# Designing a minibinder against a transposase domain

The target is a transposase IS116/IS110/IS902 C-terminal domain-containing protein from an uncultured Gammaproteobacteria bacterium.

Target sequence: MQRSLEKGDLNKTLFSPKSEAFEALQYLVTRLEQLGKMRSGENNHLQASLNKATSKSIKTMLRAIDKQAQLVEDEIKTLVDNDKQLKHQVKLLLSIDGIGNKTAWAIIAYMGAISLFDNAKQVASFAGLNPKNNTIRNWH

Starting binder, 81 residues: MESIEEKKKKVKKIEKRIVKAFSDMPIERPVLKLFFKLFKKNLGSPQALIVYELIKSLIEQSLPEDQEELKEDLEELKDLL

Co-folded model of the target and the binder:
């Protein structure tokens, strides 16, 4: 995902050049994923732990990880609420049955072109799509 | 017409063909599988079109443009909307 989307992110100059909000979202989503991996690792350590002092240390770390994850999530929410385009994109994705906040944020961070229906010109430029393959003409 | 369950069976077949093209892409392949799960879950609603565009975008960003079989698979997928 990241490797392919980062190569496609050269389209930033076509879609949303120098969007500080979009770049900030990418950093925050990456951090949230890092914290999730740390949490999974510590949870595995806890389940394997046979020593009470070790278990206490792990539980303390889990609480710290959870606190940081919540702070990062709150920062993402504030970022999205303060950026009209991100807010619209998140709303579109949340309308999809099965997508929650974290998934919506990740999709936007790594793919970039979520306003497909409201910004057809912008989507075509981002993806390098041939206009003759534009499916938007067949909607409605 | 064709029922949602019949369409889901067709989607599963299309998914297997497209996911095979992602065999060497351990990061993109799970995302593609997630998008197909969402497509089936939202089939019959307008939101399935949004998921179709996510699938199409991931394929076009990840694979060479000259994959004619994948283009046919995408058209078959779109016809289920």
């Amino acid at each position: 995902m990241q490797r392919s989307l980062e190569k496609g992110d050269l389209n930033k100059t076509l879609f949303s050049p120098k969007s500080e909000a979009f770049e900030a979202l990418q950093y925050l989503v990456t951090r949230l994923e890092q914290l999730g991996k740390m949490r999974s690792g510590e949870n595995n350590h806890l389940q394997a732990s046979l020593n009470k002092a070790t278990s206490k240390s792990i539980k303390t770390m889990l609480r710290a990880i959870d606190k940081q994850a919540q702070l990062v999530e709150d920062e993402i929410k504030t970022l999205v609420d303060n950026d009209k385009q991100l807010k619209h994109q998140v709303k579109l994705l949340l309308s999809i049955d099965g997508i929650g906040n974290k998934t919506a944020w990740a999709i936007i961070a790594y793919m970039g072109a979520i306003s497909l229906f409201d910004n057809a010109k912008q989507v075509a430029s981002f993806a390098g799509l041939n206009p003759k393959n534009n499916t938007i003409r067949n909607w409605h | 017409m064709e029922s949602i369950e019949e369409k889901k069976k067709k989607v599963k077949k299309i998914e297997k063909r497209i996911v095979k093209a992602f065999s060497d892409m351990p990061i993109e392949r799970p995302v593609l599988k997630l998008f197909f799960k969402l497509f089936k879950k939202n089939l019959g609603s307008p939101q399935a079109l949004i998921v179709y565009e996510l699938i199409k975008s991931l394929i076009e960003q990840s694979l060479p443009e000259d994959q004619e079989e994948l283009k046919e698979d995408l058209e078959e997928l779109k016809d289920l909307l």

The site combines a target helix and loop, running from Leu92 to Ile99, with a helical stretch that includes Ile107 and Met111. The binder meets this largely nonpolar surface with its second and third helices. All structures and binding outcomes here are computed from models, not measured.

Each mutant is compared with the parent, the best design up to that point. Changes are always in the binder, and residues numbered above 81 always belong to the target.

## Trp52 and Val54

Tryptophan in place of Tyr52, with valine in place of Leu54, is predicted to impair binding greatly. Neither residue at position 52 holds a steady contact. Leu54, however, packs against Leu93, Ile107 and Met111, whereas the shorter valine only grazes Met111 and the target's Phe15. The binder shifts, and its Phe35 trades Met111 for Val123. Lost nonpolar packing is a likely cause.

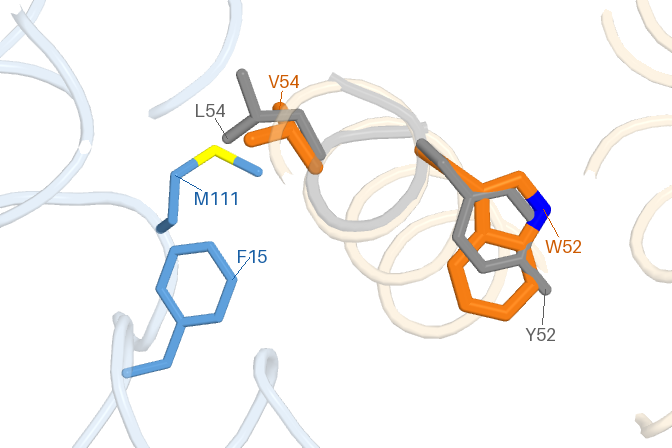
Trp52 and Val54 with target Phe15 and Met111; close-ups show old side chains in gray, new ones in orange and target residues in blue. Dashes in these pictures mark polar contacts in a single prediction; a bond that most other predictions lack is treated as absent in the text.

## Ile38, Asn50 and Arg60

A mutant with isoleucine in place of Leu38, asparagine in place of Ile50 and arginine in place of Glu60 is expected to be a much weaker binder. No reliable complex emerges. In the parent, Leu38 lies against Gly98 and Ile99, and Ile50 against Ile96, while Glu60 has no lasting partner. A polar amide probably suits Ile96 poorly.

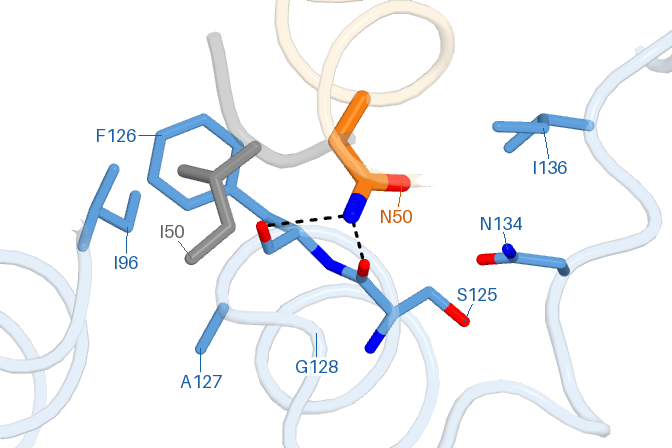
Asparagine in place of Ile50, with target residues including Ile96 and Phe126.

## Arg60 and Leu61

Arginine in place of Glu60 and leucine in place of Gln61 leave predicted binding about the same, so the parent stays. Position 60 remains without a steady contact. Gln61 brushes the target's Leu5 and Met111; leucine packs against Ile114, and in the shifted pose the binder's Val31 reaches Ile136. These contacts bring no evident net gain.

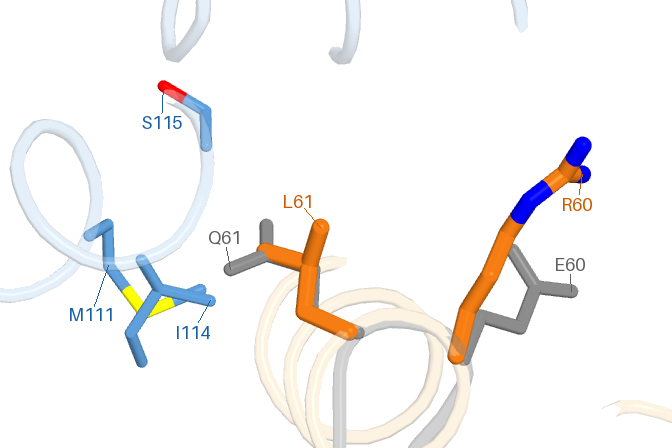
Arg60 and Leu61 with target Met111, Ile114 and Ser115.

## Ala38, Ala50 and Asn54

Alanine in place of both Leu38 and Ile50, with asparagine in place of Leu54, is expected to reduce affinity sharply. The model cannot place this mutant with confidence. Two side chains covering Ile96, Gly98 and Ile99 shrink to methyl groups and a third turns polar, which plausibly removes too much hydrophobic surface.

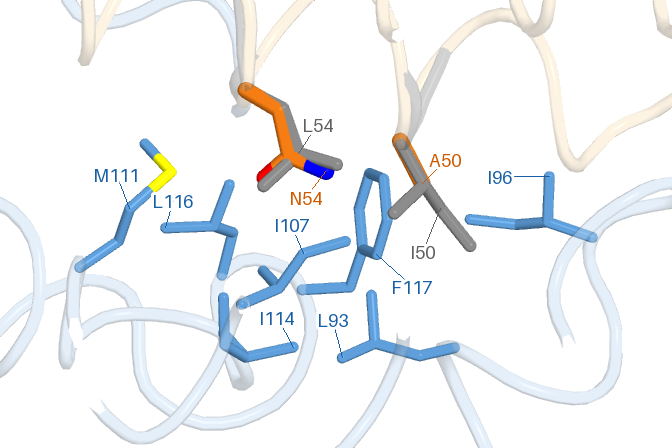
Ala50 and Asn54 laid onto the parent's pose, with target Leu93, Ile96, Ile107 and Met111.

## Leu35, Lys50 and Phe58

With leucine in place of Phe35, lysine in place of Ile50 and phenylalanine in place of Leu58, the design is a far poorer predicted binder. Its pose is uncertain. The changes remove a ring that rests on Ile107 and Met111, bring a charge toward Ile96, and enlarge a residue that only skims Met111. Any could contribute.

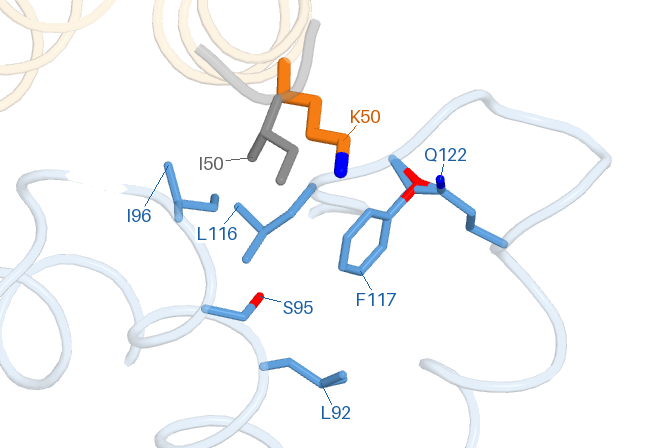
Lysine in place of Ile50, with target Leu92, Ser95 and Ile96.

## Met42, Tyr56 and Thr78

Methionine in place of Asn42, tyrosine in place of Lys56 and threonine in place of Lys78 are expected to hurt binding badly. No dependable pose results. Of the original three, only Asn42 steadily engages the target, hydrogen bonding to the backbone of Asp97. Methionine cannot reproduce that bond, making it the leading suspect.

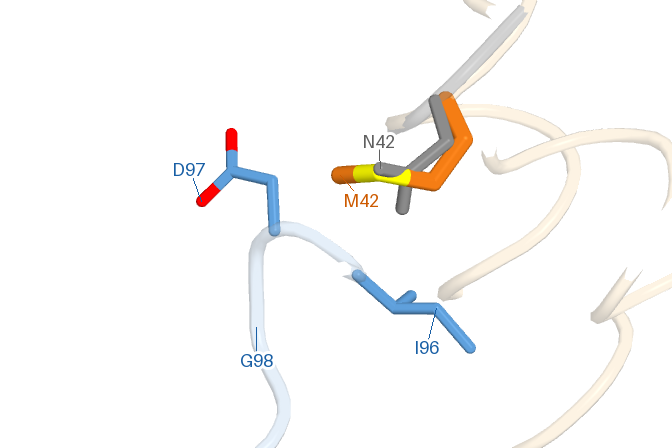
Met42 laid onto the parent's pose, with target Ile96, Asp97 and Gly98.

## Leu35, Asn41 and Leu50

Leucine in place of Phe35, asparagine in place of Lys41 and leucine in place of Ile50 are predicted to impair binding. Leu50 keeps Ile96 and adds Leu92, and the shifted binder brings Ile27 onto Tyr110. But Leu35 retains just a light touch on Ile107, and Asn41 scarcely reaches Asp97, where the long, positive lysine packed. The losses appear to outweigh the gains.

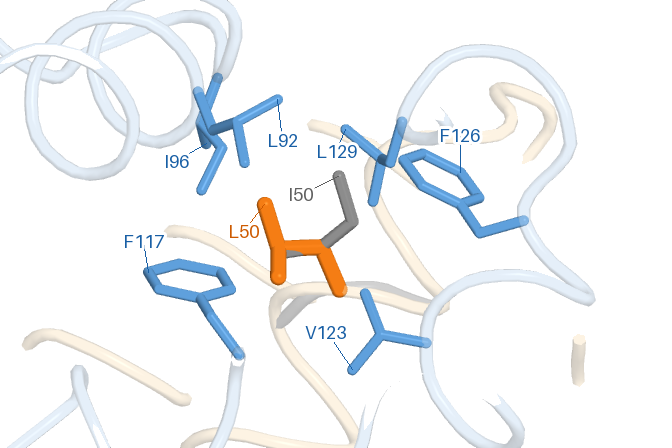
Leucine in place of Ile50, with target Leu92, Ile96 and Phe117.

## Ile35, Val49 and Tyr51

Isoleucine in place of Phe35, valine in place of Leu49 and tyrosine in place of Val51 give what is expected to be a far weaker binder. The model finds no convincing arrangement. Leu49 has no steady contact to lose, but isoleucine may cover Ile107 and Met111 less well than a ring, and tyrosine may crowd Ile96, where the small valine fits.

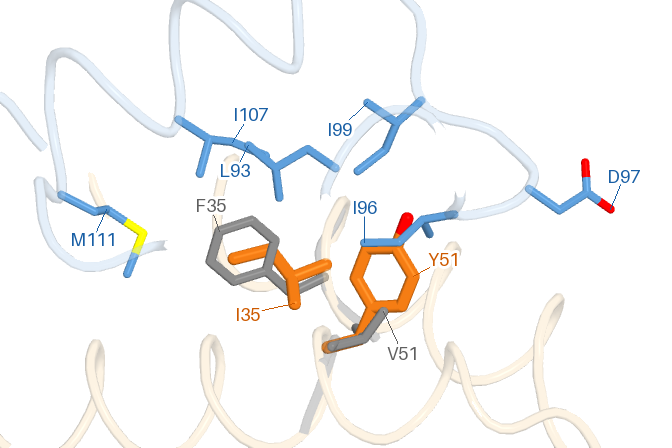
Ile35 and Tyr51 laid onto the parent's pose, with target Ile96, Ile107 and Met111.

## Thr34 and Asp42

Predicted binding is greatly impaired by threonine in place of Leu34 together with aspartate in place of Asn42. The complex is again poorly defined. Leu34 only brushes Thr103, whereas Asn42 bonds to Asp97. Aspartate keeps asparagine's shape but loses its hydrogen bond donor and may be repelled by that acidic neighbor.

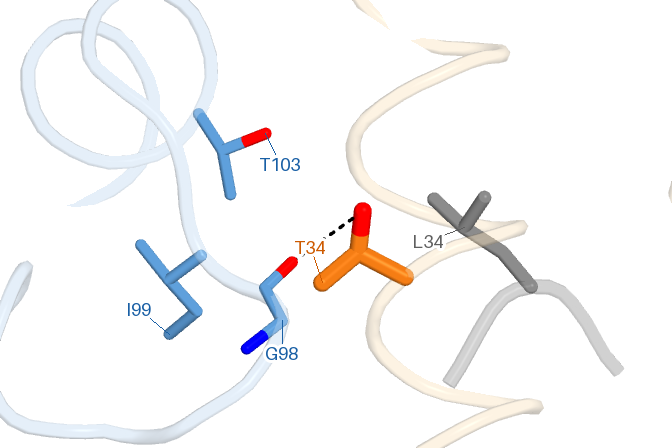
Threonine in place of Leu34, with target Gly98, Ile99 and Thr103.

## Leu47 and Glu51

Leucine in place of Gln47 and glutamate in place of Val51 are expected to reduce affinity severely. No trustworthy pose is found. Both original residues pack against Ile96, and Gln47 also meets Ser95. Burying a carboxylate against Ile96, near the negative Asp97, would probably be costly.

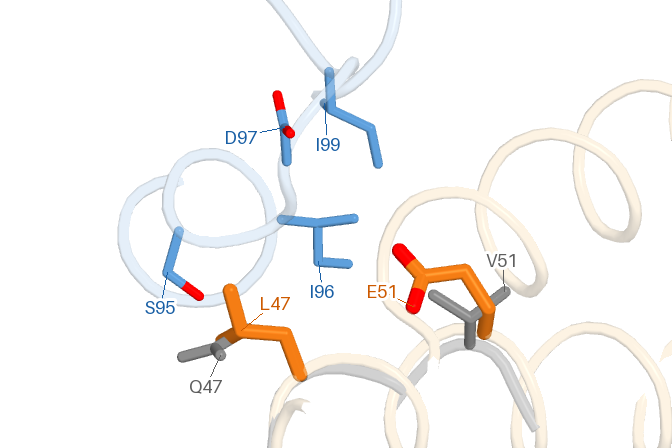
Leu47 and Glu51 laid onto the parent's pose, with target Ser95, Ile96 and Asp97.

## Glu49, His58 and Arg61

Glutamate in place of Leu49, histidine in place of Leu58 and arginine in place of Gln61 are predicted to improve binding, and this mutant becomes the parent. Position 49 still has no steady partner. Positions 58 and 61, which only grazed the target, now engage it: His58 packs against Tyr110, while Arg61 hydrogen bonds to the Tyr110 backbone and lies along Tyr110 and Ile114. These additions seem to offset Leu54 leaving Ile107 as the pose shifts, although no single change can be credited.

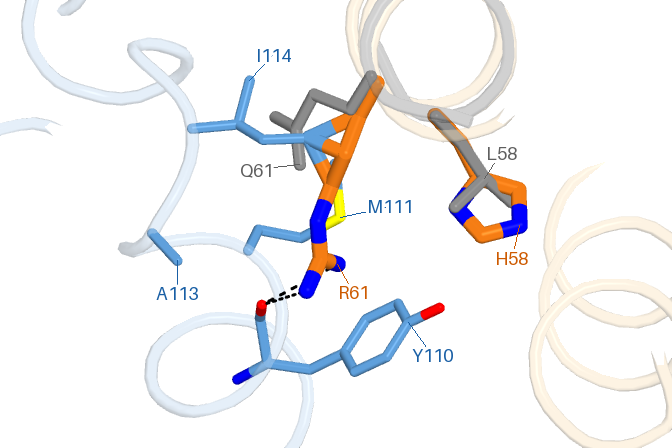
His58 and Arg61 with target Tyr110, Met111 and Ile114.

## Phe34, Ser41 and Lys54

Phenylalanine in place of Leu34, serine in place of Lys41 and lysine in place of Leu54 make a poorer predicted binder. It adopts a different pose, in which the previously unengaged position 34 packs against Leu93, Ile107 and Phe126. Position 41 gives up Asp97 and Gly98 for faint contacts with Gln122 and Phe126, and position 54 moves from Leu93 to Met111. The new ring apparently cannot compensate for the displaced contacts.

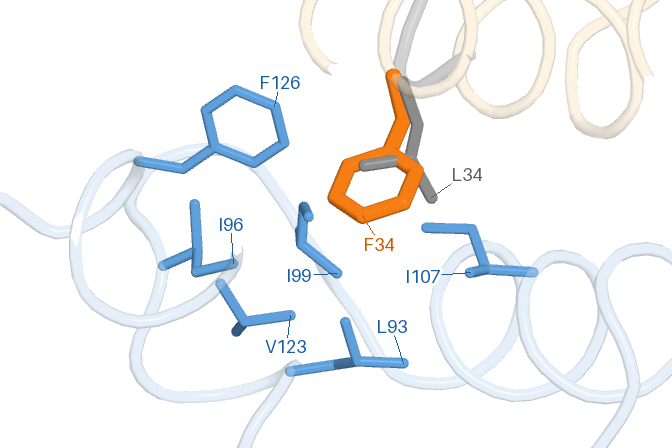
Phenylalanine in place of Leu34, with target Leu93, Ile107 and Phe126.

## Met27, Tyr35 and Phe58

Methionine in place of Ile27, tyrosine in place of Phe35 and phenylalanine in place of His58 are expected to hurt binding. In the shifted pose, Met27 gains only a glancing contact with Ala120, and Tyr35 preserves packing on Ile107. The clearest loss is at position 58, where phenylalanine no longer holds Tyr110. Histidine's smaller, polar ring may suit this partner better.

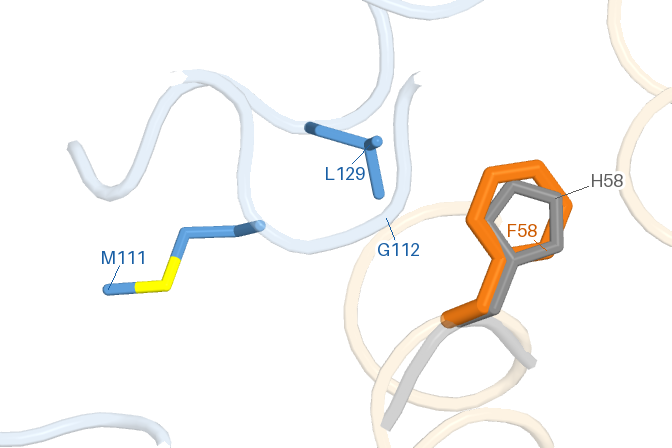
Phenylalanine in place of His58, with target Met111, Gly112 and Leu129.

## Leu61 and Thr62

Leucine in place of Arg61, with threonine in place of Ser62, is expected to enhance affinity, and both changes pass into a new parent. The pose shifts, and position 61 exchanges its hydrogen bond and packing at Tyr110 for packing against Ile114 and Ser115. Thr62 lightly touches Tyr110 and Ile114, where serine had no steady contact. Leu61 brought no gain earlier alongside Arg60, so any benefit may depend on neighbors such as His58 and Thr62.

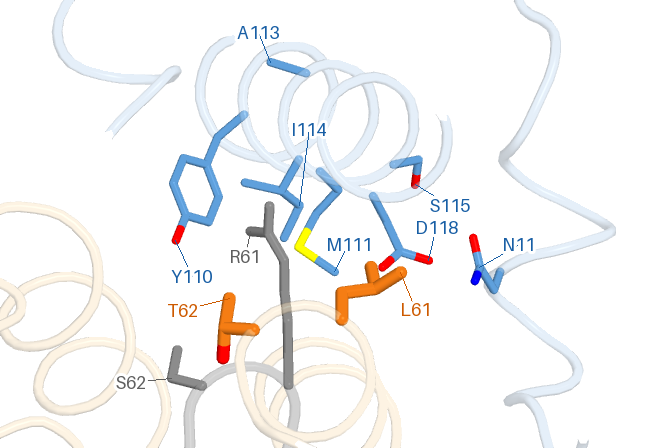
Leu61 and Thr62 with target Tyr110, Ile114 and Ser115.

## His41 and Trp54

Histidine in place of Lys41 and tryptophan in place of Leu54 are predicted to impair binding severely. The model yields no secure pose. Histidine lacks the reach and dependable charge of the lysine lying against Asp97 and Gly98, and tryptophan may be too bulky for leucine's space beside Leu93.

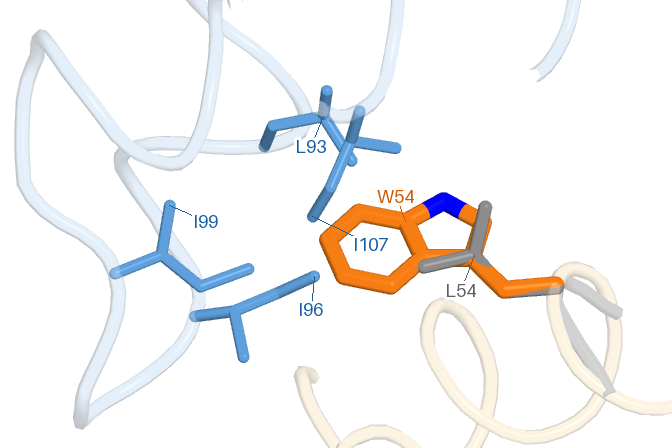
Trp54 laid onto the parent's pose, with target Leu93, Ile96, Ile99 and Ile107.

## Glu50, Asp53 and Gln65

A much weaker binder is expected from glutamate in place of Ile50, aspartate in place of Glu53 and glutamine in place of Glu65. Glu50 hydrogen bonds to His88 but abandons Leu92 and Ile96. Position 53 has no steady contact either way, and Gln65 loses the hydrogen bond to the target's Ser4. The second helix also slips: Leu34, Lys37 and Leu38 find new partners, but Leu38 leaves Gly98 and Ile99, and Lys41 leaves Asp97. The new bond seems a poor exchange for this disruption.

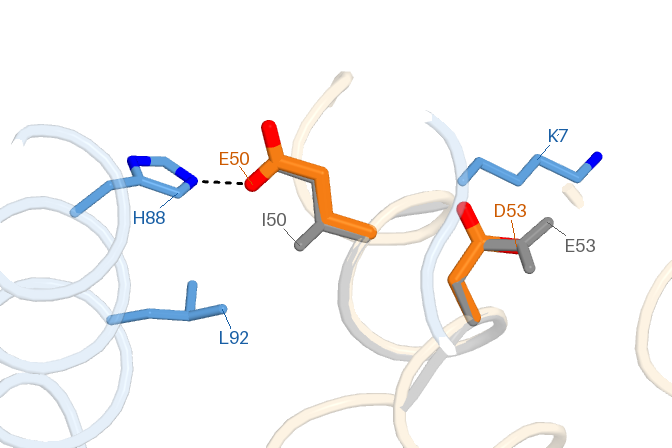
Glu50 and Asp53 with target Lys7, His88 and Leu92.

## Ile71 and Leu73

Isoleucine in place of Lys71 and leucine in place of Asp73 are expected to make little difference to affinity, and the parent is retained. Although the pose shifts, these fourth-helix positions make no steady target contact before or after, so the added nonpolar surface has no partner.

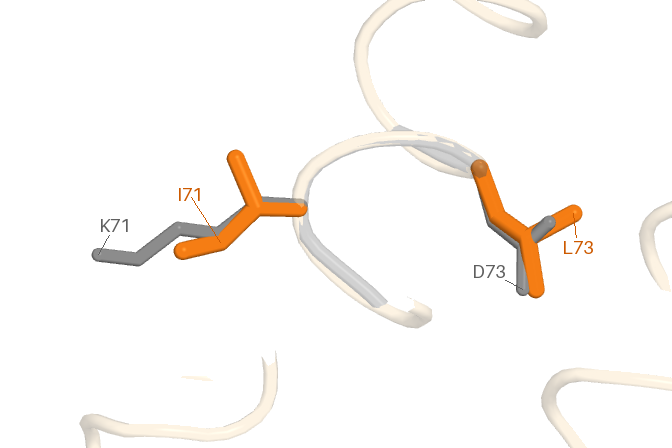
Ile71 and Leu73, with no target residue close enough to be drawn.

## What the target asks of a binder

The best design carries Glu49, His58, Leu61 and Thr62. It is a far better predicted binder than the starting design, with a confidently modeled interface.

Final sequence: MESIEEKKKKVKKIEKRIVKAFSDMPIERPVLKLFFKLFKKNLGSPQAEIVYELIKSHIELTLPEDQEELKEDLEELKDLL

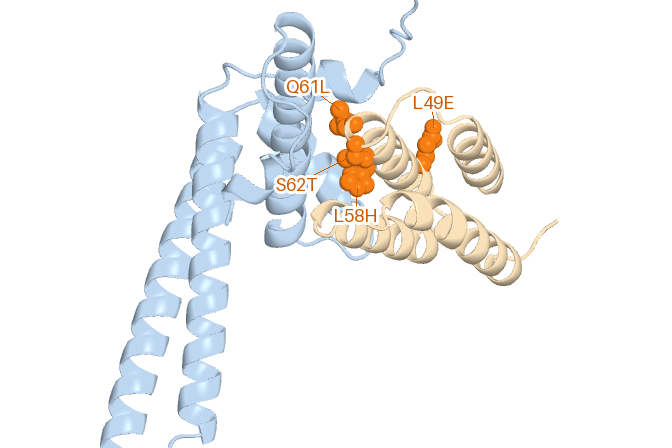
The final complex, with the target pale blue, the binder pale orange and side chains that differ from the start as orange spheres.

Because every mutant combines changes, preferences at single positions are inferences. The predictions favor a closely fitted nonpolar center: Phe35 on Ile107 and Met111, Leu38 on Gly98 and Ile99, Ile50 on Leu92 and Ile96, Val51 on Ile96, and Leu54 on Leu93. Beside it, they favor Gln47 against Ser95 and Ile96, a long, positive Lys41 against Asp97, and the Asn42 amide bonded to that residue's backbone.

At the far end of the third helix, the models favor a polar ring at position 58, where histidine both packs against and hydrogen bonds to Tyr110. Next to it, Leu61 covers Ile114 and Ser115, accompanied by Thr62. The binder's Ile27 on Ile136, Val31 on Tyr110 and Glu65 bonded to the target's Ser4 complete the interface.

The predictions argue against putting charged or polar groups in the nonpolar center, shrinking or enlarging its side chains, and disturbing the contacts with Asp97. Even conservative replacements there appear only in poorer predicted binders, while nonpolar residues added away from the interface bring no predicted gain.